# Reshaping a Small Helical Binder Against an ArsR/SmtB Family Protein

The target is an ArsR/SmtB family transcription factor from *Photobacterium*, possibly shown as a single domain. Proteins of this family bind DNA, and many respond to metal ions. Every structure and every binding outcome below is computed, and none has been measured.

Target sequence: MNTEQATTLFDSLSSGVRLDAWRLLVKAGFEGKVAGEMAREMDIAPNALSFHLKAMLHAGLVSVEQQGRFQRYRANIPVMMDLIAYLTENCCAGETDTECHPDKLSACCPDNRSKRN

Starting binder sequence: SKLIKRMEKRFEILPKDPSDIPDLALLYVAAHEALAEMESPKDRKEMRRLIRRMRKALIRLRRELKAFYEKQANN

Predicted structure:
Amino acid sequence: MNTEQATTLFDSLSSGVRLDAWRLLVKAGFEGKVAGEMAREMDIAPNALSFHLKAMLHAGLVSVEQQGRFQRYRANIPVMMDLIAYLTENCCAGETDTECHPDKLSACCPDNRSKRN
Amino acid sequence: SKLIKRMEKRFEILPKDPSDIPDLALLYVAAHEALAEMESPKDRKEMRRLIRRMRKALIRLRRELKAFYEKQANN
């Protein structure tokens, strides 16, 4: 995962509606939730939610399965885990000081610019 | 600094559930962006300490999310 991929994911998450949709889908697990069911639980117009879910789908945050006339959405949990792994390699904003050591497995300093001592 | 205290308060009131990982991740990125703009060595050190706390929480929640995901894959 690179900076552009991470930014795309964050832009999609920077909406209260999309954050709430993500929370519902994580709690739903592998079963996921039908879009109409989500709209009712979130108290939002189905067309408005559909717009947000499609944006999340294009960003890769969710997947969709057609079940007859219903669309079932699921959280893309592997993508979220990859995003968090990417972020936690970046603990010191690229700064090197006595509290961050580049020779540790990027625990504090996830600088990928190949810095040397 | 006032910014560090605000971010620390937000971090402390966040639920520590895997479904809240995106909120914590957004706060974590904002903290790194703020650190890049800080000039005071004292403030920078204090912000790095907060960032480490957030990082530990993200790593823990990611582990919990992975366990949740793997449990469902076995059902």

The binder is a 75-residue minibinder that meets the target through two helices. Along helix 2, the binder's D20 and D23 form salt bridges with the target's R23, P22 rests on L13, L19 and W22, A25, L26 and V29 gather around F10, and Y28 reaches L87. Along helix 3, the binder's R55 and R62 hydrogen-bond to the target's backbone at T88 and M81, L58 sits against I84 and T88, and L65, F68, Y69, Q72 and A73 cover the stretch from G29 and F30 across to I77 through M81.

Each step makes one or two substitutions in the working design, the best found so far. A substitution is kept only if the predicted binding improves.

## Step 1: L58K

The substitution is L58K, in the middle of helix 3. The variant is predicted to bind much more weakly, so the working design stays as it is. Leucine here lies against the target's I84 and T88. With lysine, the model cannot place the binder reliably, so there are no new contacts to read. A likely reason is that a charged side chain suits the greasy surface of I84 poorly.

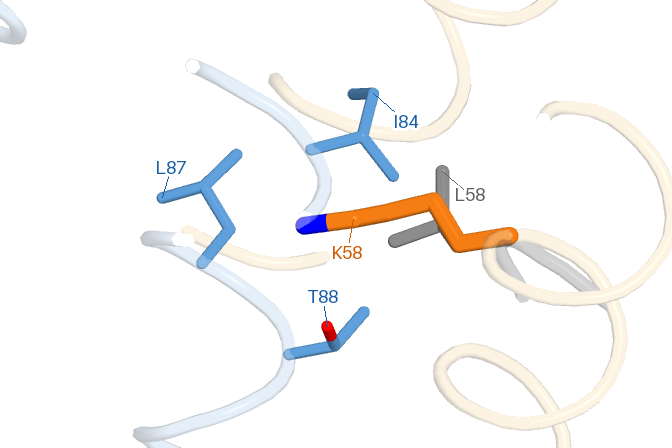
L58K laid onto the earlier design's pose, with the old side chain in gray, the new one in orange and the target's I84, L87 and T88 in blue. In every panel, a dashed line is a polar contact in that particular model; the discussion ignores those that don't recur across predictions.

## Step 2: Y28R

On helix 2, Y28R replaces an aromatic side chain with a positively charged one. Predicted affinity is far lower, and the substitution is dropped. The tyrosine covers the target's L87 and hydrogen-bonds to its backbone. The arginine variant has no dependable predicted pose. Perhaps arginine's charge is a poor exchange for tyrosine's aromatic surface beside a leucine.

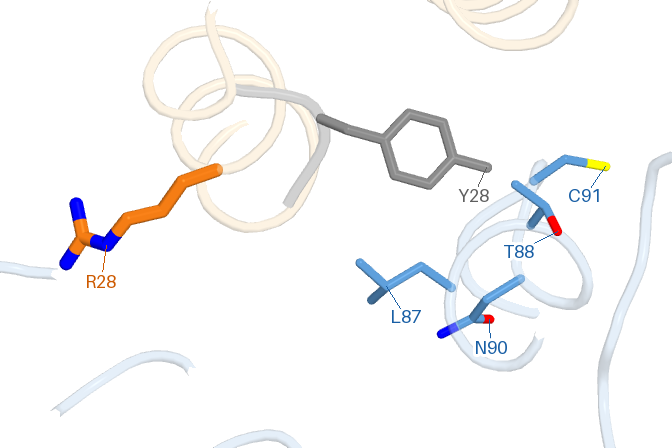
Y28R laid onto the earlier design's pose, near the target's L87, T88, N90 and C91.

## Step 3: D20N and L26D

Two helix 2 substitutions arrive together: D20N and L26D. By the model, the pair is much less likely to bind, and neither is kept. The binder's D20 trades its salt bridge with the target's R23 for a hydrogen bond, while D26 keeps only a faint contact with F10, where leucine sat firmly. The binder also shifts its pose. An acid placed against a phenylalanine may be part of the problem, but the pair does not show which change matters more.

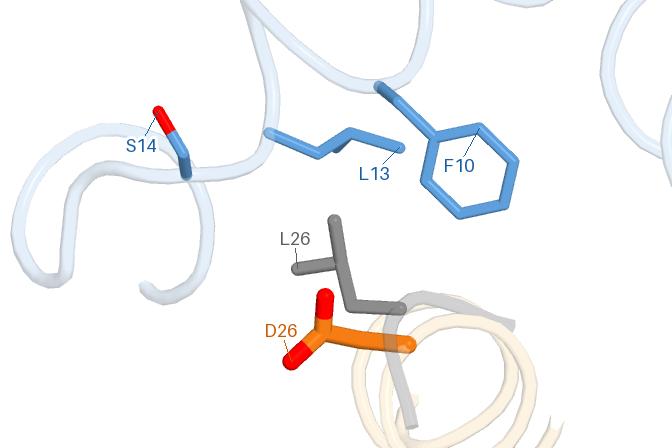
L26D beside the target's F10, L13 and S14.

## Step 4: D20I and D23H

Both of the binder's acids facing the target's R23 change here, through D20I and D23H. The double variant is predicted to bind more tightly and becomes the working design. Both salt bridges disappear. In their place I20 lies against R23, H23 touches L19 and R23, and the binder's S19 gains a hydrogen bond to R23. The gain may come from broader contact around that arginine, though the two substitutions cannot be credited separately.

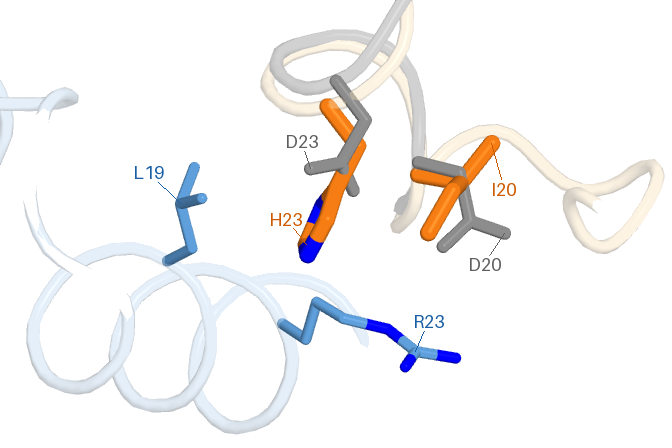
D20I and D23H around the target's L19 and R23.

## Step 5: L26K and R62Y

The next pair is L26K on helix 2 and R62Y on helix 3. Their combined effect is a much lower predicted affinity, so the working design is unchanged. K26 still touches the target's F10 but loses L13 and L19. Y62 gives up the hydrogen bond to M81's backbone and the contact with A85, and picks up P102. Elsewhere, the binder's I59 gains L105 and K66 gains a salt bridge with D103, while S19 and P22 lose contacts. Lysine's charge in a greasy pocket is one plausible cause, but R62Y may contribute too.

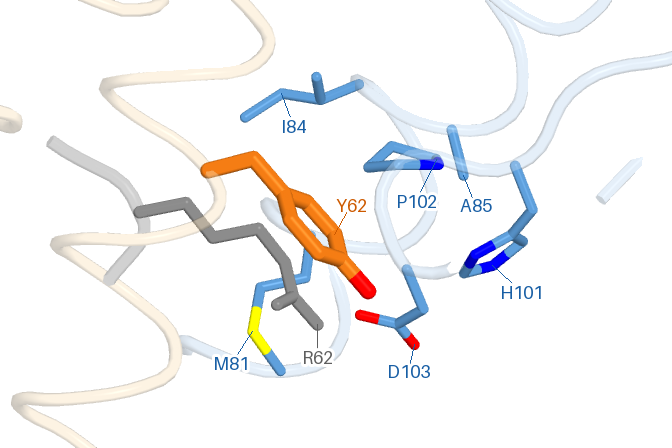
R62Y near the target's M81, I84, A85, H101, P102 and D103.

## Step 6: L58K

L58K returns, now tried in the working design that carries I20 and H23. Once more it is predicted to bind much more weakly, and it is not kept. The leucine still rests on the target's I84 and T88, and lysine again leaves the model without a trustworthy pose. The changes around R23 do not rescue it, which fits the idea that this spot needs a greasy side chain.

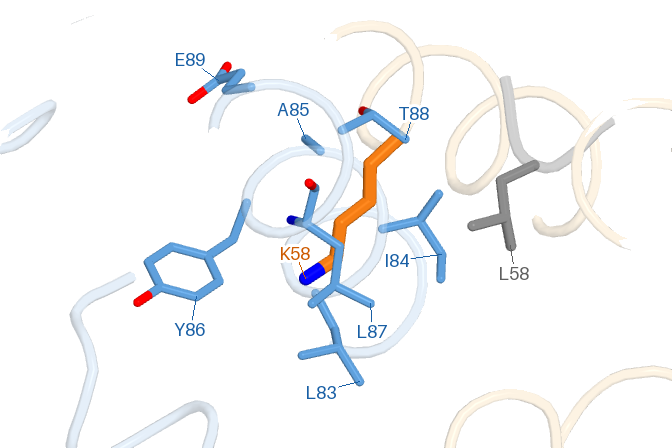
L58K laid onto the earlier design's pose, among the target's L83, I84, A85, Y86, L87, T88 and E89.

## Step 7: P22A

P22A trims a proline on helix 2 to alanine. This variant is more likely to bind, by the model, and it becomes the working design. The proline touches the target's L13, L19, W22 and M80; alanine keeps only L13 and W22. The pose shifts, the binder's D17 gains a salt bridge with R23, and L65 and F68 each lose a contact. With less contact at the position itself, the contacts do not clearly explain the improvement.

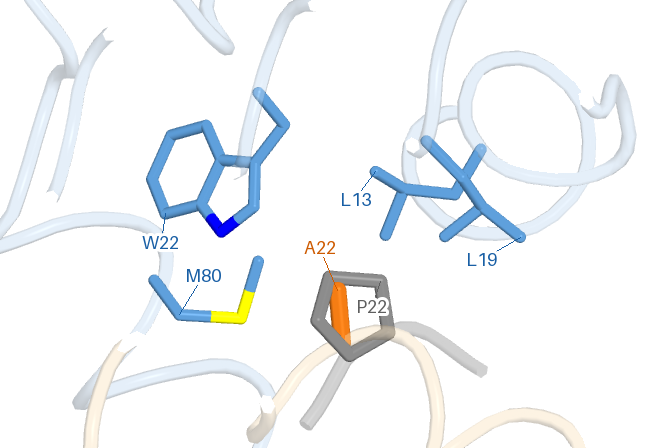
P22A beside the target's L13, L19, W22 and M80.

## Step 8: H23E

At position 23 of the binder, H23E puts an acid back. Predicted affinity is essentially unchanged, so histidine stays. E23 keeps the contacts with the target's L19 and R23 and adds a salt bridge with R23. In the shifted pose, however, R23 loses its salt bridge with the binder's D17, its hydrogen bond with S19 and its contact with I20. The new charge pairing may simply offset those losses.

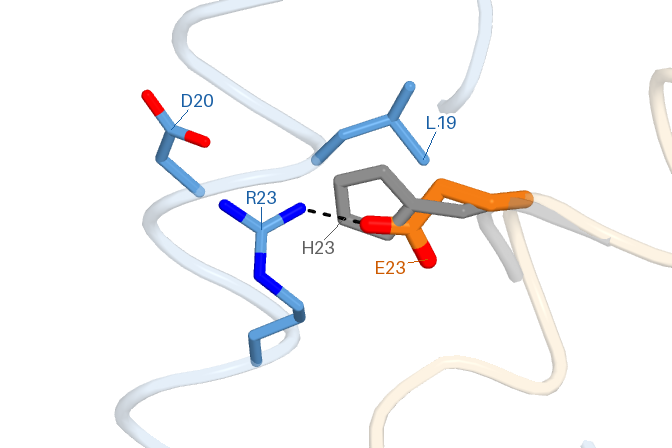
H23E near the target's L19, D20 and R23.

## Step 9: A36M

A36M enlarges a side chain farther along helix 2. The model expects no real difference in binding, and the working design stands. Neither alanine nor methionine holds a steady contact with the target, although the binder's H32 now touches C91. A position that stays off the interface probably has little to offer, even with a longer side chain.

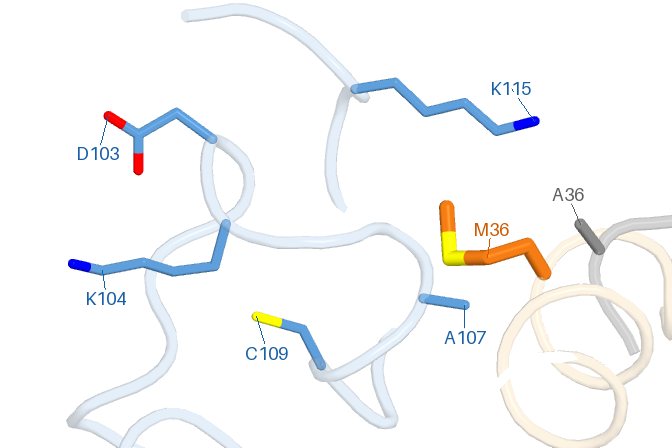
A36M, with the target's D103, K104, A107, C109 and K115.

## Step 10: L26F and Y28M

Helix 2 takes two substitutions at once, L26F and Y28M. The pair is predicted to bind much more weakly and is set aside. L26 fills the space between the target's F10, L13 and L19, and Y28 covers L87. After the change, neither new side chain can be placed with confidence. Phenylalanine may be too large for its site, and methionine lacks tyrosine's aromatic ring, but the two effects cannot be separated.

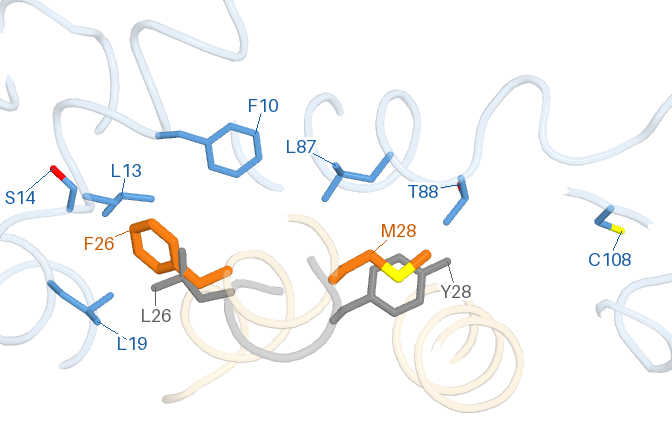
L26F and Y28M near the target's F10, L13, S14, L19, L87, T88 and C108.

## Step 11: A25L

A25L gives helix 2 a larger greasy side chain. Predicted binding stays level, and alanine remains. The alanine only grazes the target's F10, I84 and L87, whereas L25 sits firmly on all three and on L83. Yet the binder's Y28 loses L87 and I59 loses T88. The added contact is probably offset by what neighboring residues give up.

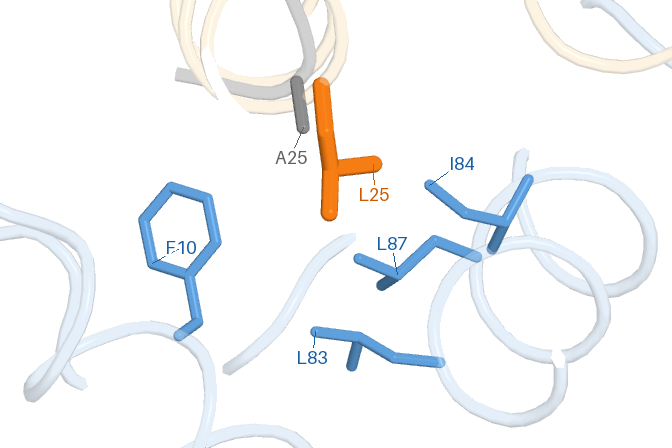
A25L among the target's F10, L83, I84 and L87.

## Step 12: S19W and R55Q

S19W, at the start of helix 2, comes with R55Q on helix 3. Together they are predicted to bind more weakly, and the working design keeps both original residues. W19 still touches the target's V26 and K27 but loses the hydrogen bond to R23. Q55 still touches T88 but loses the hydrogen bond to its backbone. The pose shifts as well. Lost polar contact is one possible reason, with each substitution's share unknown.

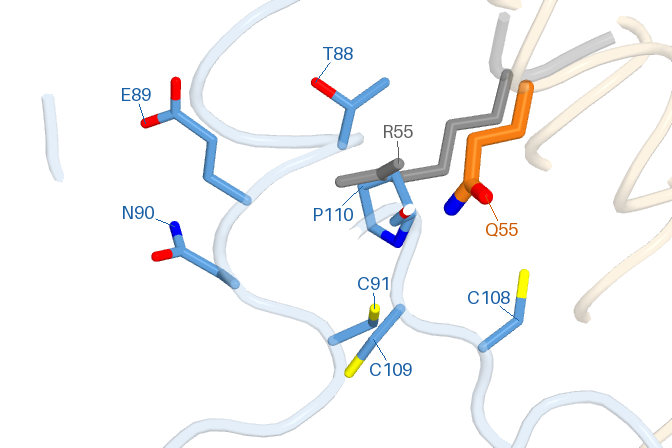
R55Q near the target's T88, E89, N90, C91, C108, C109 and P110.

## Step 13: H32Y

H32Y places a larger aromatic side chain on helix 2. The model sees no meaningful change in affinity, so H32 stays. Histidine has only a marginal contact with the target's C108, while tyrosine rests on L105. Meanwhile, the binder's Y69 and A73 both lose F30. The gain in one place may be balanced by the loss in the other.

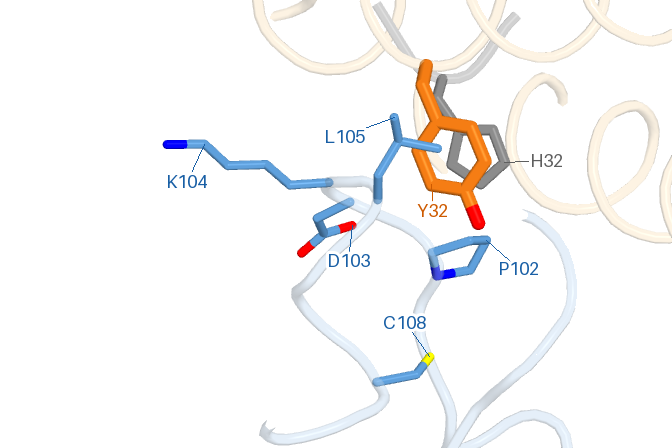
H32Y near the target's P102, D103, K104, L105 and C108.

## Step 14: I21T

I21T swaps a greasy helix 2 side chain for a smaller, more polar one. Predicted affinity is lower, and isoleucine is retained. Both residues touch the target's M80 and I84, so the list of partners hides the difference. The binder's R48 gains a salt bridge with D97, while D17 loses its own with R23. Threonine probably offers less greasy surface to M80 and I84.

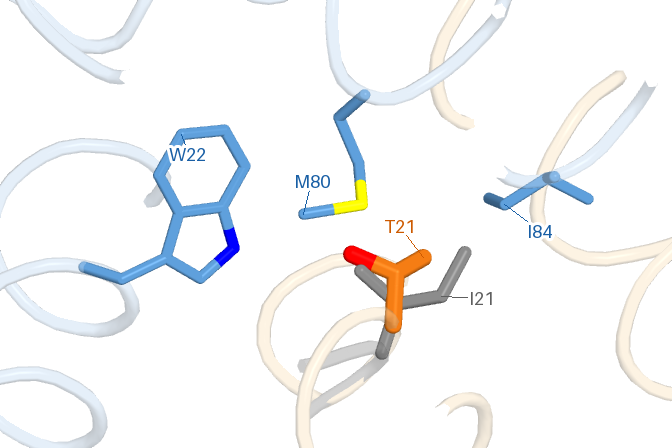
I21T against the target's W22, M80 and I84.

## Step 15: S19G

S19G removes the side chain at the start of helix 2. The variant is predicted to bind about as well as the working design, which therefore does not change. Serine hydrogen-bonds to the target's R23 and touches V26 and K27; glycine leaves only slight contact with W22, R23 and V26. The binder's P15 now reaches R23, which may compensate. By this prediction, the serine's side chain is not essential.

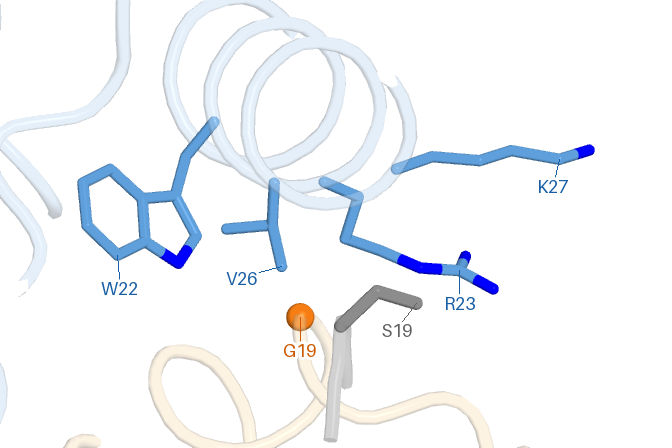
S19G near the target's W22, R23, V26 and K27.

## Step 16: L26V

L26V shortens a greasy side chain on helix 2. It is predicted to bind more tightly and enters the working design. Valine keeps all three of leucine's partners, the target's F10, L13 and L19. As the pose shifts, the binder's P15 gains R23, A22 gains M80, and H23 gains a hydrogen bond to the target's D20. A smaller side chain may let the helix settle better here.

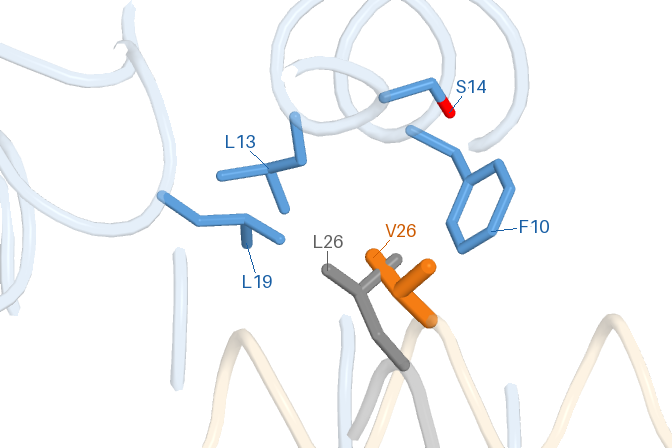
L26V among the target's F10, L13, S14 and L19.

## The final design

The best design carries D20I, P22A, D23H and L26V, and is predicted to bind much more tightly than the starting binder.

Final binder sequence: SKLIKRMEKRFEILPKDPSIIAHLAVLYVAAHEALAEMESPKDRKEMRRLIRRMRKALIRLRRELKAFYEKQANN

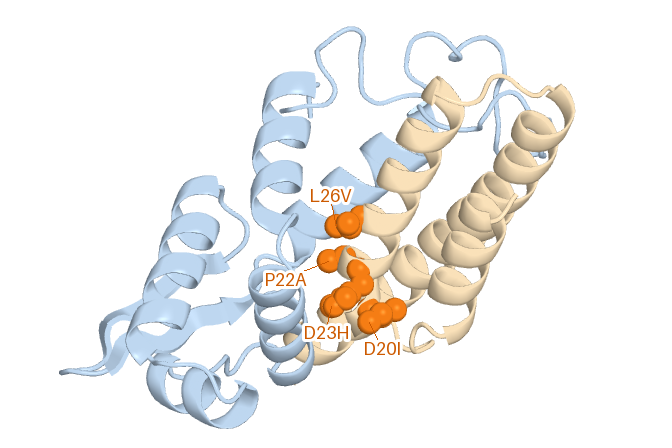
The whole final complex, with the target in pale blue, the binder in pale orange and the side chains that differ from the start as orange spheres.

## What this target wants from a binder

The predictions favor a greasy center on both helices. On helix 3, position 58 needs leucine against the target's I84 and T88; lysine fails there twice, each time alone. On helix 2, isoleucine at 21 is favored over threonine, and compact valine at 26 over leucine. Aspartate, lysine and phenylalanine at 26 all appear in much weaker variants, but always with a second substitution, so avoiding charge or bulk there is advice with some doubt.

Position 28 favors tyrosine over L87. Arginine alone is predicted to be much worse; methionine was tried only alongside L26F. At 22, alanine is favored over proline, for reasons the contacts leave open.

Around the target's R23, isoleucine at 20 and histidine at 23 are favored as a pair over two aspartates. Glutamate at 23 does about as well as histidine, so an acid there is not ruled out. The arginines at 55 and 62, which hydrogen-bond to the target's backbone, seem worth keeping, although their replacements were tested only in pairs.

Positions 19, 25, 32 and 36 tolerate the single changes tried, with little predicted gain. A new contact there, as at 25 and 32, is not enough if neighbors lose theirs.